# Substitutions in a minibinder against a bacterial four-helix bundle protein

The target is a four-helix bundle protein from bacteria.

Target sequence: MTIKSYKDLVVWQKGMDLVEMVYQVTKSFPKEELYGLTNQIRRAVVSIPSNIAEGHARHSTAEYRNFLSIARGSLAEVETQLLIAERLKYIEQQQLTEILSVQTEVNKMVNALINKLAPTPPYLSVPRP

Starting binder sequence: SSRRERLERRIAELERRLEELFAELEELKKALAEVEAAEAAASSGSSRGRRLSARRRRIRRRIYYLQMVYDEYYVAKLIAERALERL

Predicted structure:
């Protein structure tokens, strides 16, 4: 049995993929954006796998869910910033579609985990095989 | 005792499910690579190319679904393991 960590989570792995995609595409952004949109989107996208990892490291289910909620906020921020970049013609529609496909997958996976970590009311607890 | 045994059985079942999911995901990733290679070799706009494209999309959707289930089982196992540690 290998040492278990957040690195075993597919959502974290896809979050890391998203970071790589954003860093690659932002290399072509105008230099004047270096401390503007480029900096902002890179910070937001790095926060996604970072918060997934931090939530996994917490003992409390409530804390885990809270860090996943922060990651979800950063996913929305990255989506908005990618849409801005496309409207400004910094990226093409095909590049946008490819990155947003991964962003959407990560977002749905984060939502599924948030729902899984939500408290279950005692009267609705049902044993599963 | 009884609660410990239930948690231990739950953890073992989740481990088996994770192993099964991992194996299925590896087979699907292999199948995806084969379809993608065949699609790249097919003539643009051909009937075969369209069929391969549809198969690629179906395999990707299946992989995505199983990856979600994998993470949910992984987290469920983590929760059960932490509950067992507190006993």
């Amino acid at each position: 049995m290998t040492i278990k960590s957040y690195k075993d989570l597919v959502v974290w792995q896809k979050g890391m993929d998203l970071v790589e995609m954003v860093y690659q595409v932002t290399k072509s952004f105008p230099k004047e954006e270096l401390y503007g949109l480029t900096n902002q989107i890179r910070r937001a996208v790095v926060s996604i796998p970072s918060n997934i990892a931090e939530g996994h490291a917490r003992h409390s289910t409530a804390e885990y869910r809270n860090f996943l909620s922060i990651a979800r906020g950063s996913l929305a921020e990255v989506e908005t910033q990618l849409l801005i970049a496309e409207r400004l013609k910094y990226i093409e529609q095909q590049q946008l579609t490819e990155i947003l496909s991964v962003q959407t997958e990560v977002n749905k996976m984060v939502n599924a985990l948030i729902n899984k970590l939500a408290p279950t009311p005692p009267y609705l607890s049902v044993p599963r095989p | 005792s009884s609660r410990r045994e239930r948690l231990e059985r739950r953890i073992a079942e989740l481990e088996r499910r994770l192993e099964e999911l991992f194996a299925e995901l590896e087979e699907l990733k292999k199948a995806l690579a084969e379809v993608e290679a065949a699609e790249a070799a097919a003539s643009s706009g051909s009937s075969r190319g369209r069929r391969l494209s549809a198969r690629r999309r179906r395999i990707r959707r299946r992989i995505y679904y199983l990856q979600m289930v994998y993470d949910e089982y992984y987290v469920a196992k983590l929760i059960a393991e932490r509950a067992l540690e507190r006993l």

All structures and binding outcomes described here are computational predictions, and none comes from an assay.

## Trial 1: L78K

With L78K, predicted affinity is essentially unchanged. Leu78, in the binder's second helix, rests against target Tyr64, whereas the lysine lies against target His56, which binder Tyr74 now also touches. The long aliphatic stem of lysine may replace some of the leucine's packing. The starting design remains the baseline.

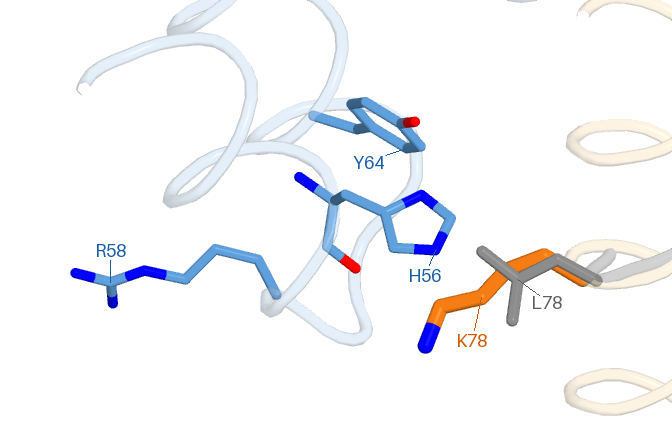
L78K near target His56, Arg58 and Tyr64, with the old side chain in gray, the new one in orange and target residues in blue. The close-ups each come from a single predicted structure, whose polar contacts are dashed; the text follows the consensus of the predictions, so the two can differ.

## Trial 2: Q67L

The Q67L variant is expected to be a much weaker binder. Gln67, in helix 2, packs against target Val10 and hydrogen-bonds to target Lys14. Leucine keeps the packing but has no amide to accept that bond. Binder Tyr64 also loses contact with target Lys108, and binder Tyr74 loses its hydrogen bond to target Asp8, so the cost may be spread along the helix. Gln67 is retained.

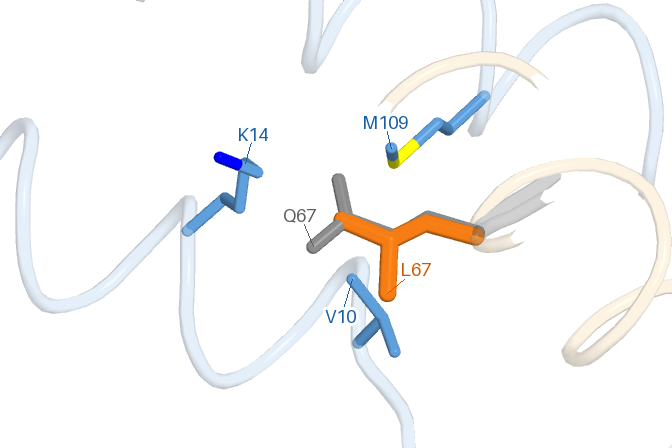
Q67L with target Val10, Lys14 and Met109.

## Trial 3: R10K, E81K and R82E

Together, R10K, E81K and R82E are inferior by the score. Binder position 10, in helix 1, has no persistent target contact, and Lys81 gives up the glutamate's marginal contact with target Lys4. Arg82, late in helix 2, hydrogen-bonds to the backbone of target His56 and Arg58 and lies against His59. Glutamate cannot donate such bonds and engages target Thr61 instead.

The binder gains contacts with target Leu113 and His56 elsewhere, but loses those with Lys108, Lys14 and the Asp8 side chain through binder residues 64, 67 and 74. Replacing the arginine is a plausible cause, though it is not tested alone. The set is discarded.

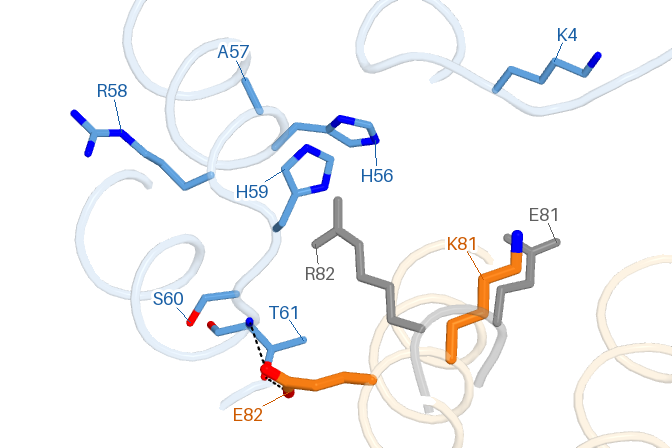
R82E and E81K with target Lys4 and the segment from His56 to Thr61.

## Trial 4: Y74L

Predicted affinity increases with Y74L. Tyr74, in helix 2, packs against target Asp8 and Leu9 and hydrogen-bonds to Asp8 and the backbone of Ser5. Leucine preserves the packing without either bond. Those bonds therefore seem dispensable, and a smaller aliphatic group may fit more easily beside target Leu9. This variant becomes the baseline.

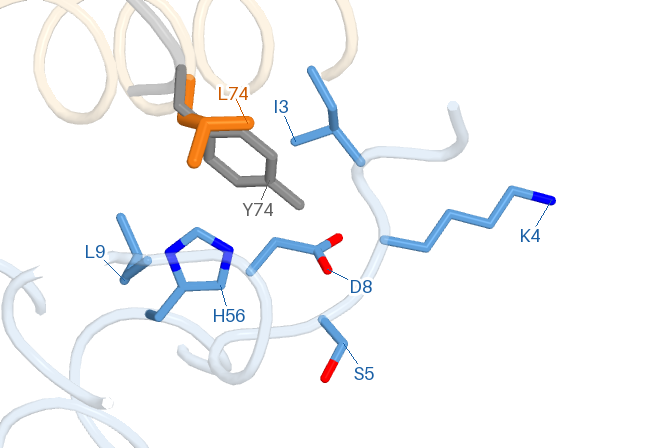
Y74L with target Ile3, Lys4, Ser5, Asp8, Leu9 and His56.

## Trial 5: D71S

D71S causes a large decrease in predicted affinity, and the binder can no longer be placed reliably on the target. Asp71, midway along the contacting stretch of helix 2, packs against target Leu9 and Val10 and hydrogen-bonds to the backbone of Val10 and Val11. A carboxylate is well suited to capping the free backbone amides at the start of a helix. Serine, shorter and uncharged, probably cannot do the same here. The baseline keeps Asp71.

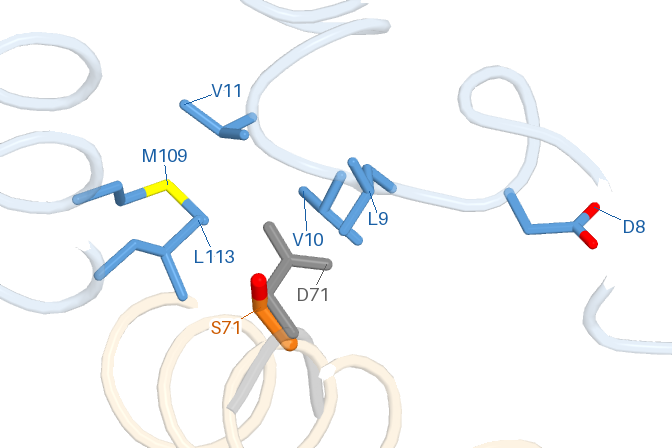
D71S, superimposed on the baseline pose, with target Asp8 to Val11, Met109 and Leu113.

## Trial 6: R9L, Y64W and E85Q

Combining R9L, Y64W and E85Q leaves the score about level. Binder positions 9 and 85 have no lasting target contact before or after. In helix 2, Tyr64 lies across target Glu105, Lys108 and Met109, while tryptophan touches Glu105 and Lys108 but not Met109. The larger ring appears to be accommodated without adding useful packing. None of the substitutions is kept.

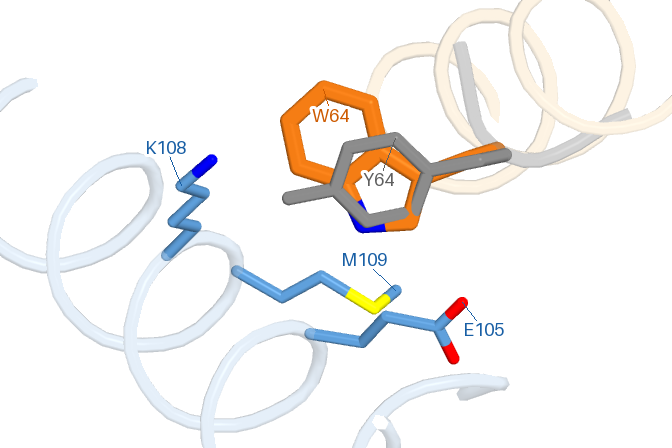
Y64W with target Glu105, Lys108 and Met109.

## Trial 7: E19I, K77V and L78G

The variant carrying E19I, K77V and L78G is far inferior by the score and yields no dependable model of the complex. Binder Glu19 and Lys77 have no consistent target contacts in the baseline, where Leu78 packs against target His56. Glycine removes that side chain, and both glycine and valine favor helices less than the residues they replace. Lost packing or a less stable helix 2 could be responsible. The baseline stands.

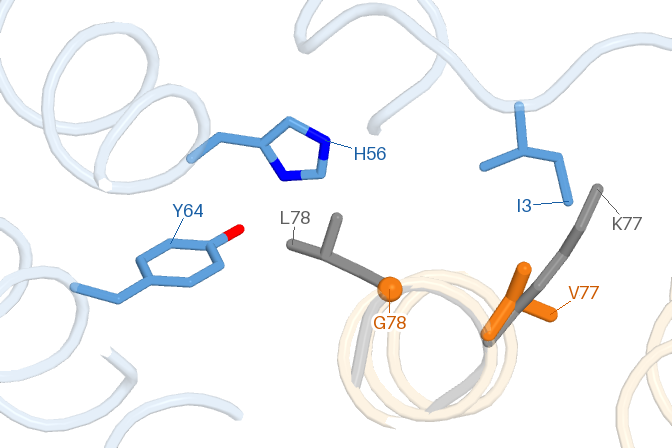
L78G and K77V, superimposed on the baseline pose, with target Ile3, His56 and Tyr64.

## Trial 8: L78K, I79F and R82D

A much weaker binder is expected from L78K, I79F and R82D together, and its placement is uncertain. In the baseline, binder Leu78 contacts target His56, Ile79 contacts target Thr61, and Arg82 bonds to the backbone of target His56 and Arg58. Phenylalanine adds bulk, and aspartate lacks both the reach and the hydrogen-bond donors of arginine. The effects cannot be separated, and all are dropped.

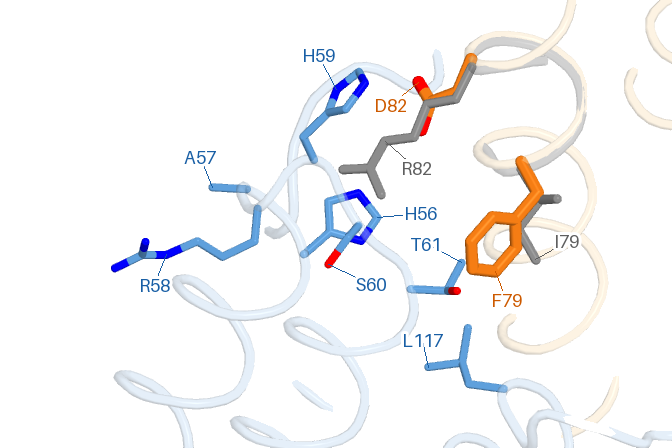
R82D and I79F, superimposed on the baseline pose, with target His56 to Thr61 and Leu117.

## Trial 9: L78K

On the Leu74 baseline, L78K alone sharply decreases predicted affinity. Binder Leu78 packs against target His56, but the lysine variant has no reliable pose in which to compare contacts. The same substitution is neutral alongside Tyr74 in trial 1, and the contacts do not explain the difference. The result does mean that the loss in trial 8 need not come from I79F or R82D. Leu78 stays.

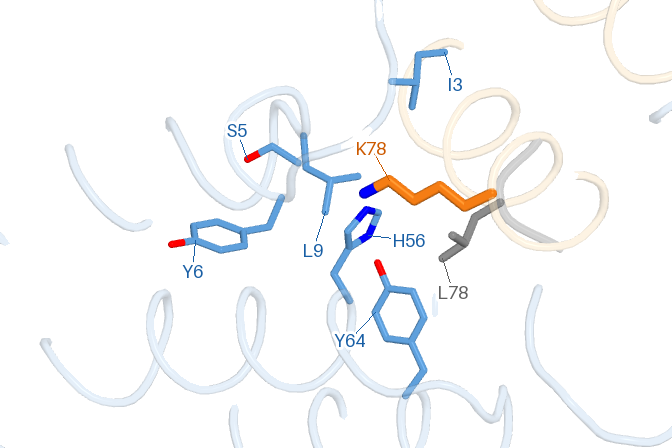
L78K, superimposed on the baseline pose, with target Ile3, Ser5, Tyr6, Leu9, His56 and Tyr64.

## Trial 10: R10N

R10N makes no appreciable difference to predicted affinity. Neither arginine nor asparagine at this helix 1 position holds a contact with the target, so shortening the side chain and removing its charge presumably leaves the interface undisturbed. The substitution is not adopted.

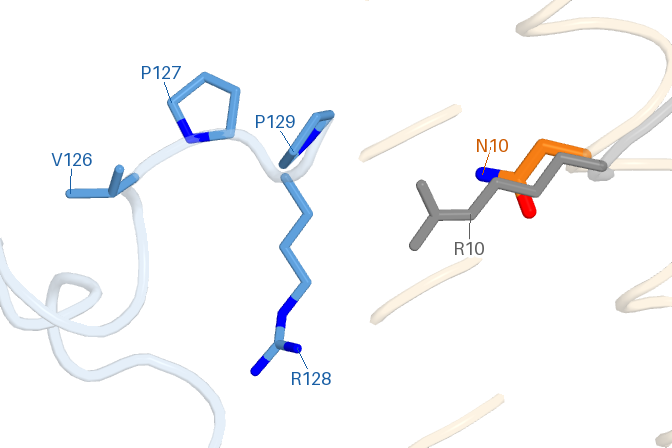
R10N with target Val126, Pro127, Arg128 and Pro129.

## Trial 11: R17I

The R17I variant is expected to bind about as strongly as the baseline. Binder Arg17, also in helix 1, has no stable partner on the target, and the hydrophobic isoleucine finds none either. The baseline is unchanged.

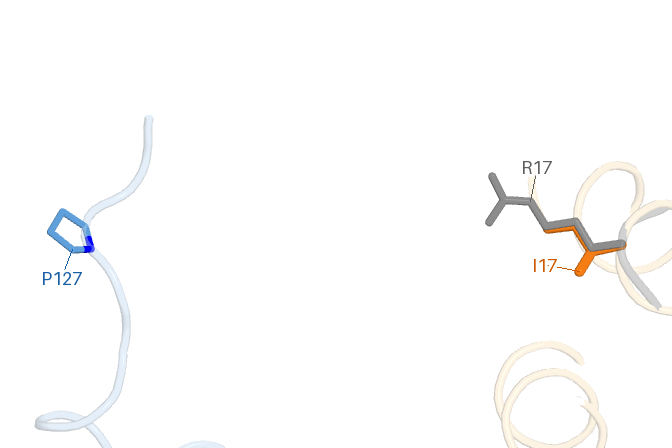
R17I with target Pro127.

## Trial 12: Y70R

By the score, Y70R is far inferior, and its binding mode is poorly defined. Tyr70, in helix 2, only grazes target Asp8 and Val10. Arginine might in principle pair with Asp8, but there is no sign of a benefit. The ring may help shield neighboring binder Asp71, although such light contacts do not account for so large a loss. Tyr70 is retained.

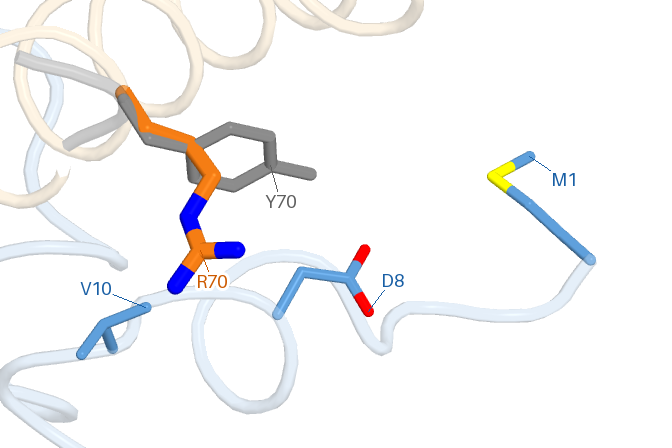
Y70R with target Met1, Asp8 and Val10.

## Trial 13: L18A, Q67K and E81P

Predicted affinity decreases steeply with L18A, Q67K and E81P, and no trustworthy pose emerges. Of the original binder residues, only Gln67 touches the target in this baseline, at Val10. Lysine there would bring a positive charge near target Lys14. Proline may also distort helix 2, and alanine may loosen the binder's own packing around helix 1. Any of these could contribute, and none is carried forward.

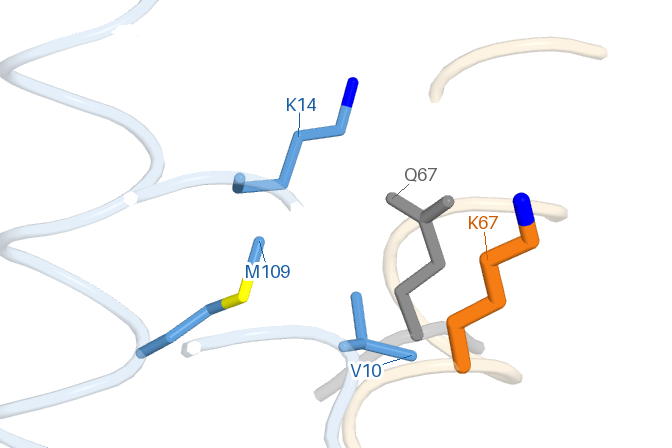
Q67K with target Val10, Lys14 and Met109.

## Trial 14: Y64L, L74V and A76D

With Y64L, L74V and A76D, the design is expected to be a stronger binder. All lie in helix 2. Leu64 keeps the tyrosine's contacts with target Glu105 and Met109 but not Lys108, and Val74 keeps target Leu9 but not Asp8. Whereas Ala76 has no regular partner, Asp76 forms a salt bridge with target Lys116, against which binder Val75 now packs as well.

The new charge pair is an attractive explanation, but the smaller hydrophobic side chains may also let the helix sit better, and no variant distinguishes these effects. The whole set enters the baseline.

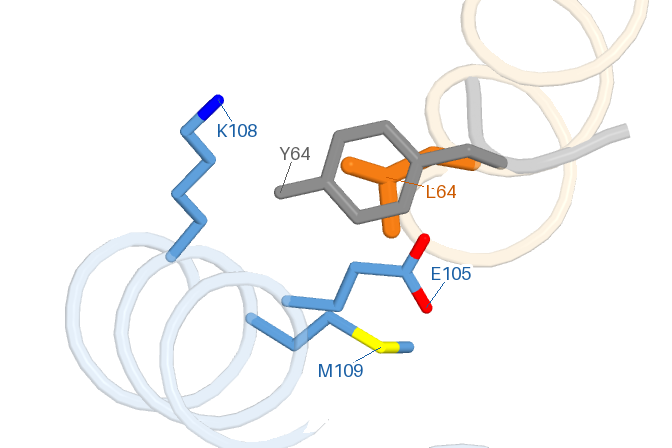
Y64L with target Glu105, Lys108 and Met109.

## Trial 15: L78K

On the Val74 baseline, L78K is neither superior nor inferior by the score. Lysine preserves the leucine's packing against target His56 and adds a hydrogen bond to the backbone of target Arg58, with no evident net benefit. Tolerance of lysine thus seems to depend on the rest of the binder, and it improves none of the backgrounds tested. Leu78 is kept.

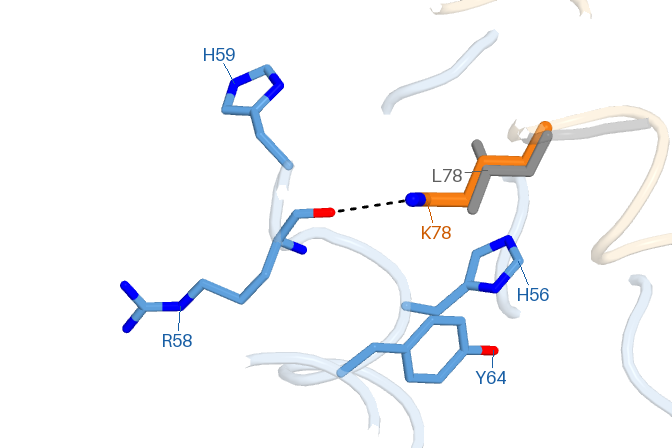
L78K with target His56, Arg58, His59 and Tyr64.

## Trial 16: Q67V

Q67V decreases predicted affinity. In this baseline, binder Gln67 packs against target Val10 and hydrogen-bonds to Lys14. Valine touches target Val10 and Met109 but cannot form the bond. As with leucine in trial 2, a nonpolar side chain seems a poor exchange for an amide that can reach Lys14. The baseline keeps glutamine.

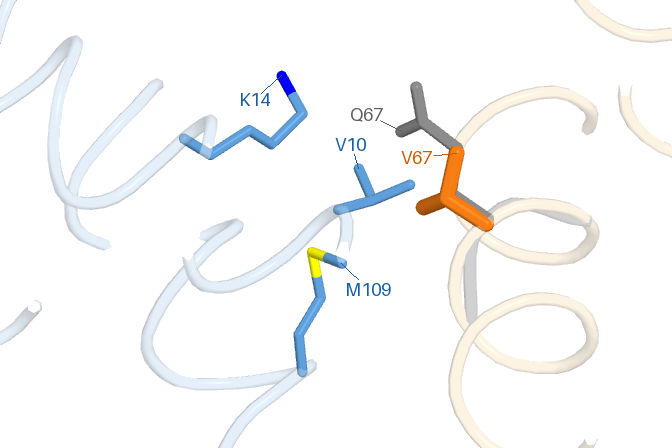
Q67V with target Val10, Lys14 and Met109.

## Trial 17: E72K

Predicted affinity holds steady with E72K. Both glutamate and lysine at this helix 2 position pack against target Lys116, and neither forms a salt bridge. Tolerance of the charge reversal suggests that the contact relies on the aliphatic part of the side chain. The substitution is not kept.

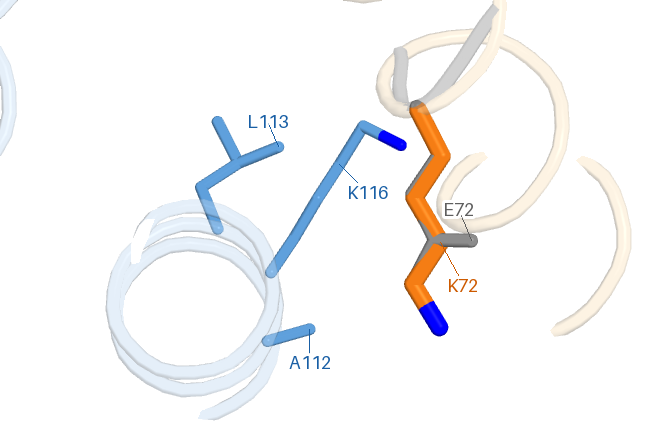
E72K with target Ala112, Leu113 and Lys116.

## The resulting design and what the target favors

The best design is that of trial 14, which differs from the start by Y64L, Y74V and A76D. It is far superior to the starting design by the score, and its interface is predicted with confidence.

Final binder sequence: SSRRERLERRIAELERRLEELFAELEELKKALAEVEAAEAAASSGSSRGRRLSARRRRIRRRILYLQMVYDEYVVDKLIAERALERL

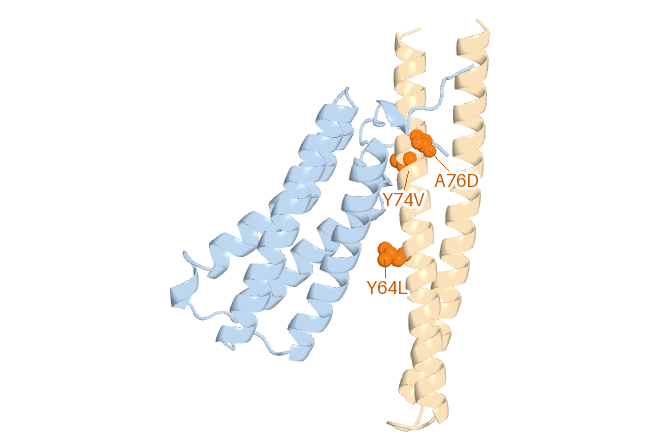
The final complex, with the target in pale blue, the binder in pale orange and side chains that differ from the start as orange spheres.

The predictions favor an interface carried by helix 2 of the binder, with well-placed polar groups. Asp71 caps the target backbone at Val10 and Val11, and Gln67 reaches target Lys14. Arg82 bonds to the backbone of target His56 and Arg58, although its value is tested only in combinations. Asp76 and Arg60 supply complementary charges to target Lys116 and Glu105, respectively, but neither contribution is isolated.

Around these groups, the favored design uses mostly modest hydrophobic side chains. Binder Leu64 and Met68 meet target Met109, Val74 meets Leu9, Val75 meets Tyr64 and Lys116, Leu78 meets His56, and Ile79 meets Thr61. An aliphatic residue is preferred to tyrosine at binder position 74, whereas Tyr70 is worth keeping beside target Val10.

The predictions disfavor serine at binder position 71, leucine or valine at 67 and arginine at 70, and lysine at 78 offers risk without gain. Combinations that make position 82 acidic or put glycine or proline into helix 2 also fare poorly. The single substitutions at positions 10 and 17 and the charge reversal at 72 have little predicted effect.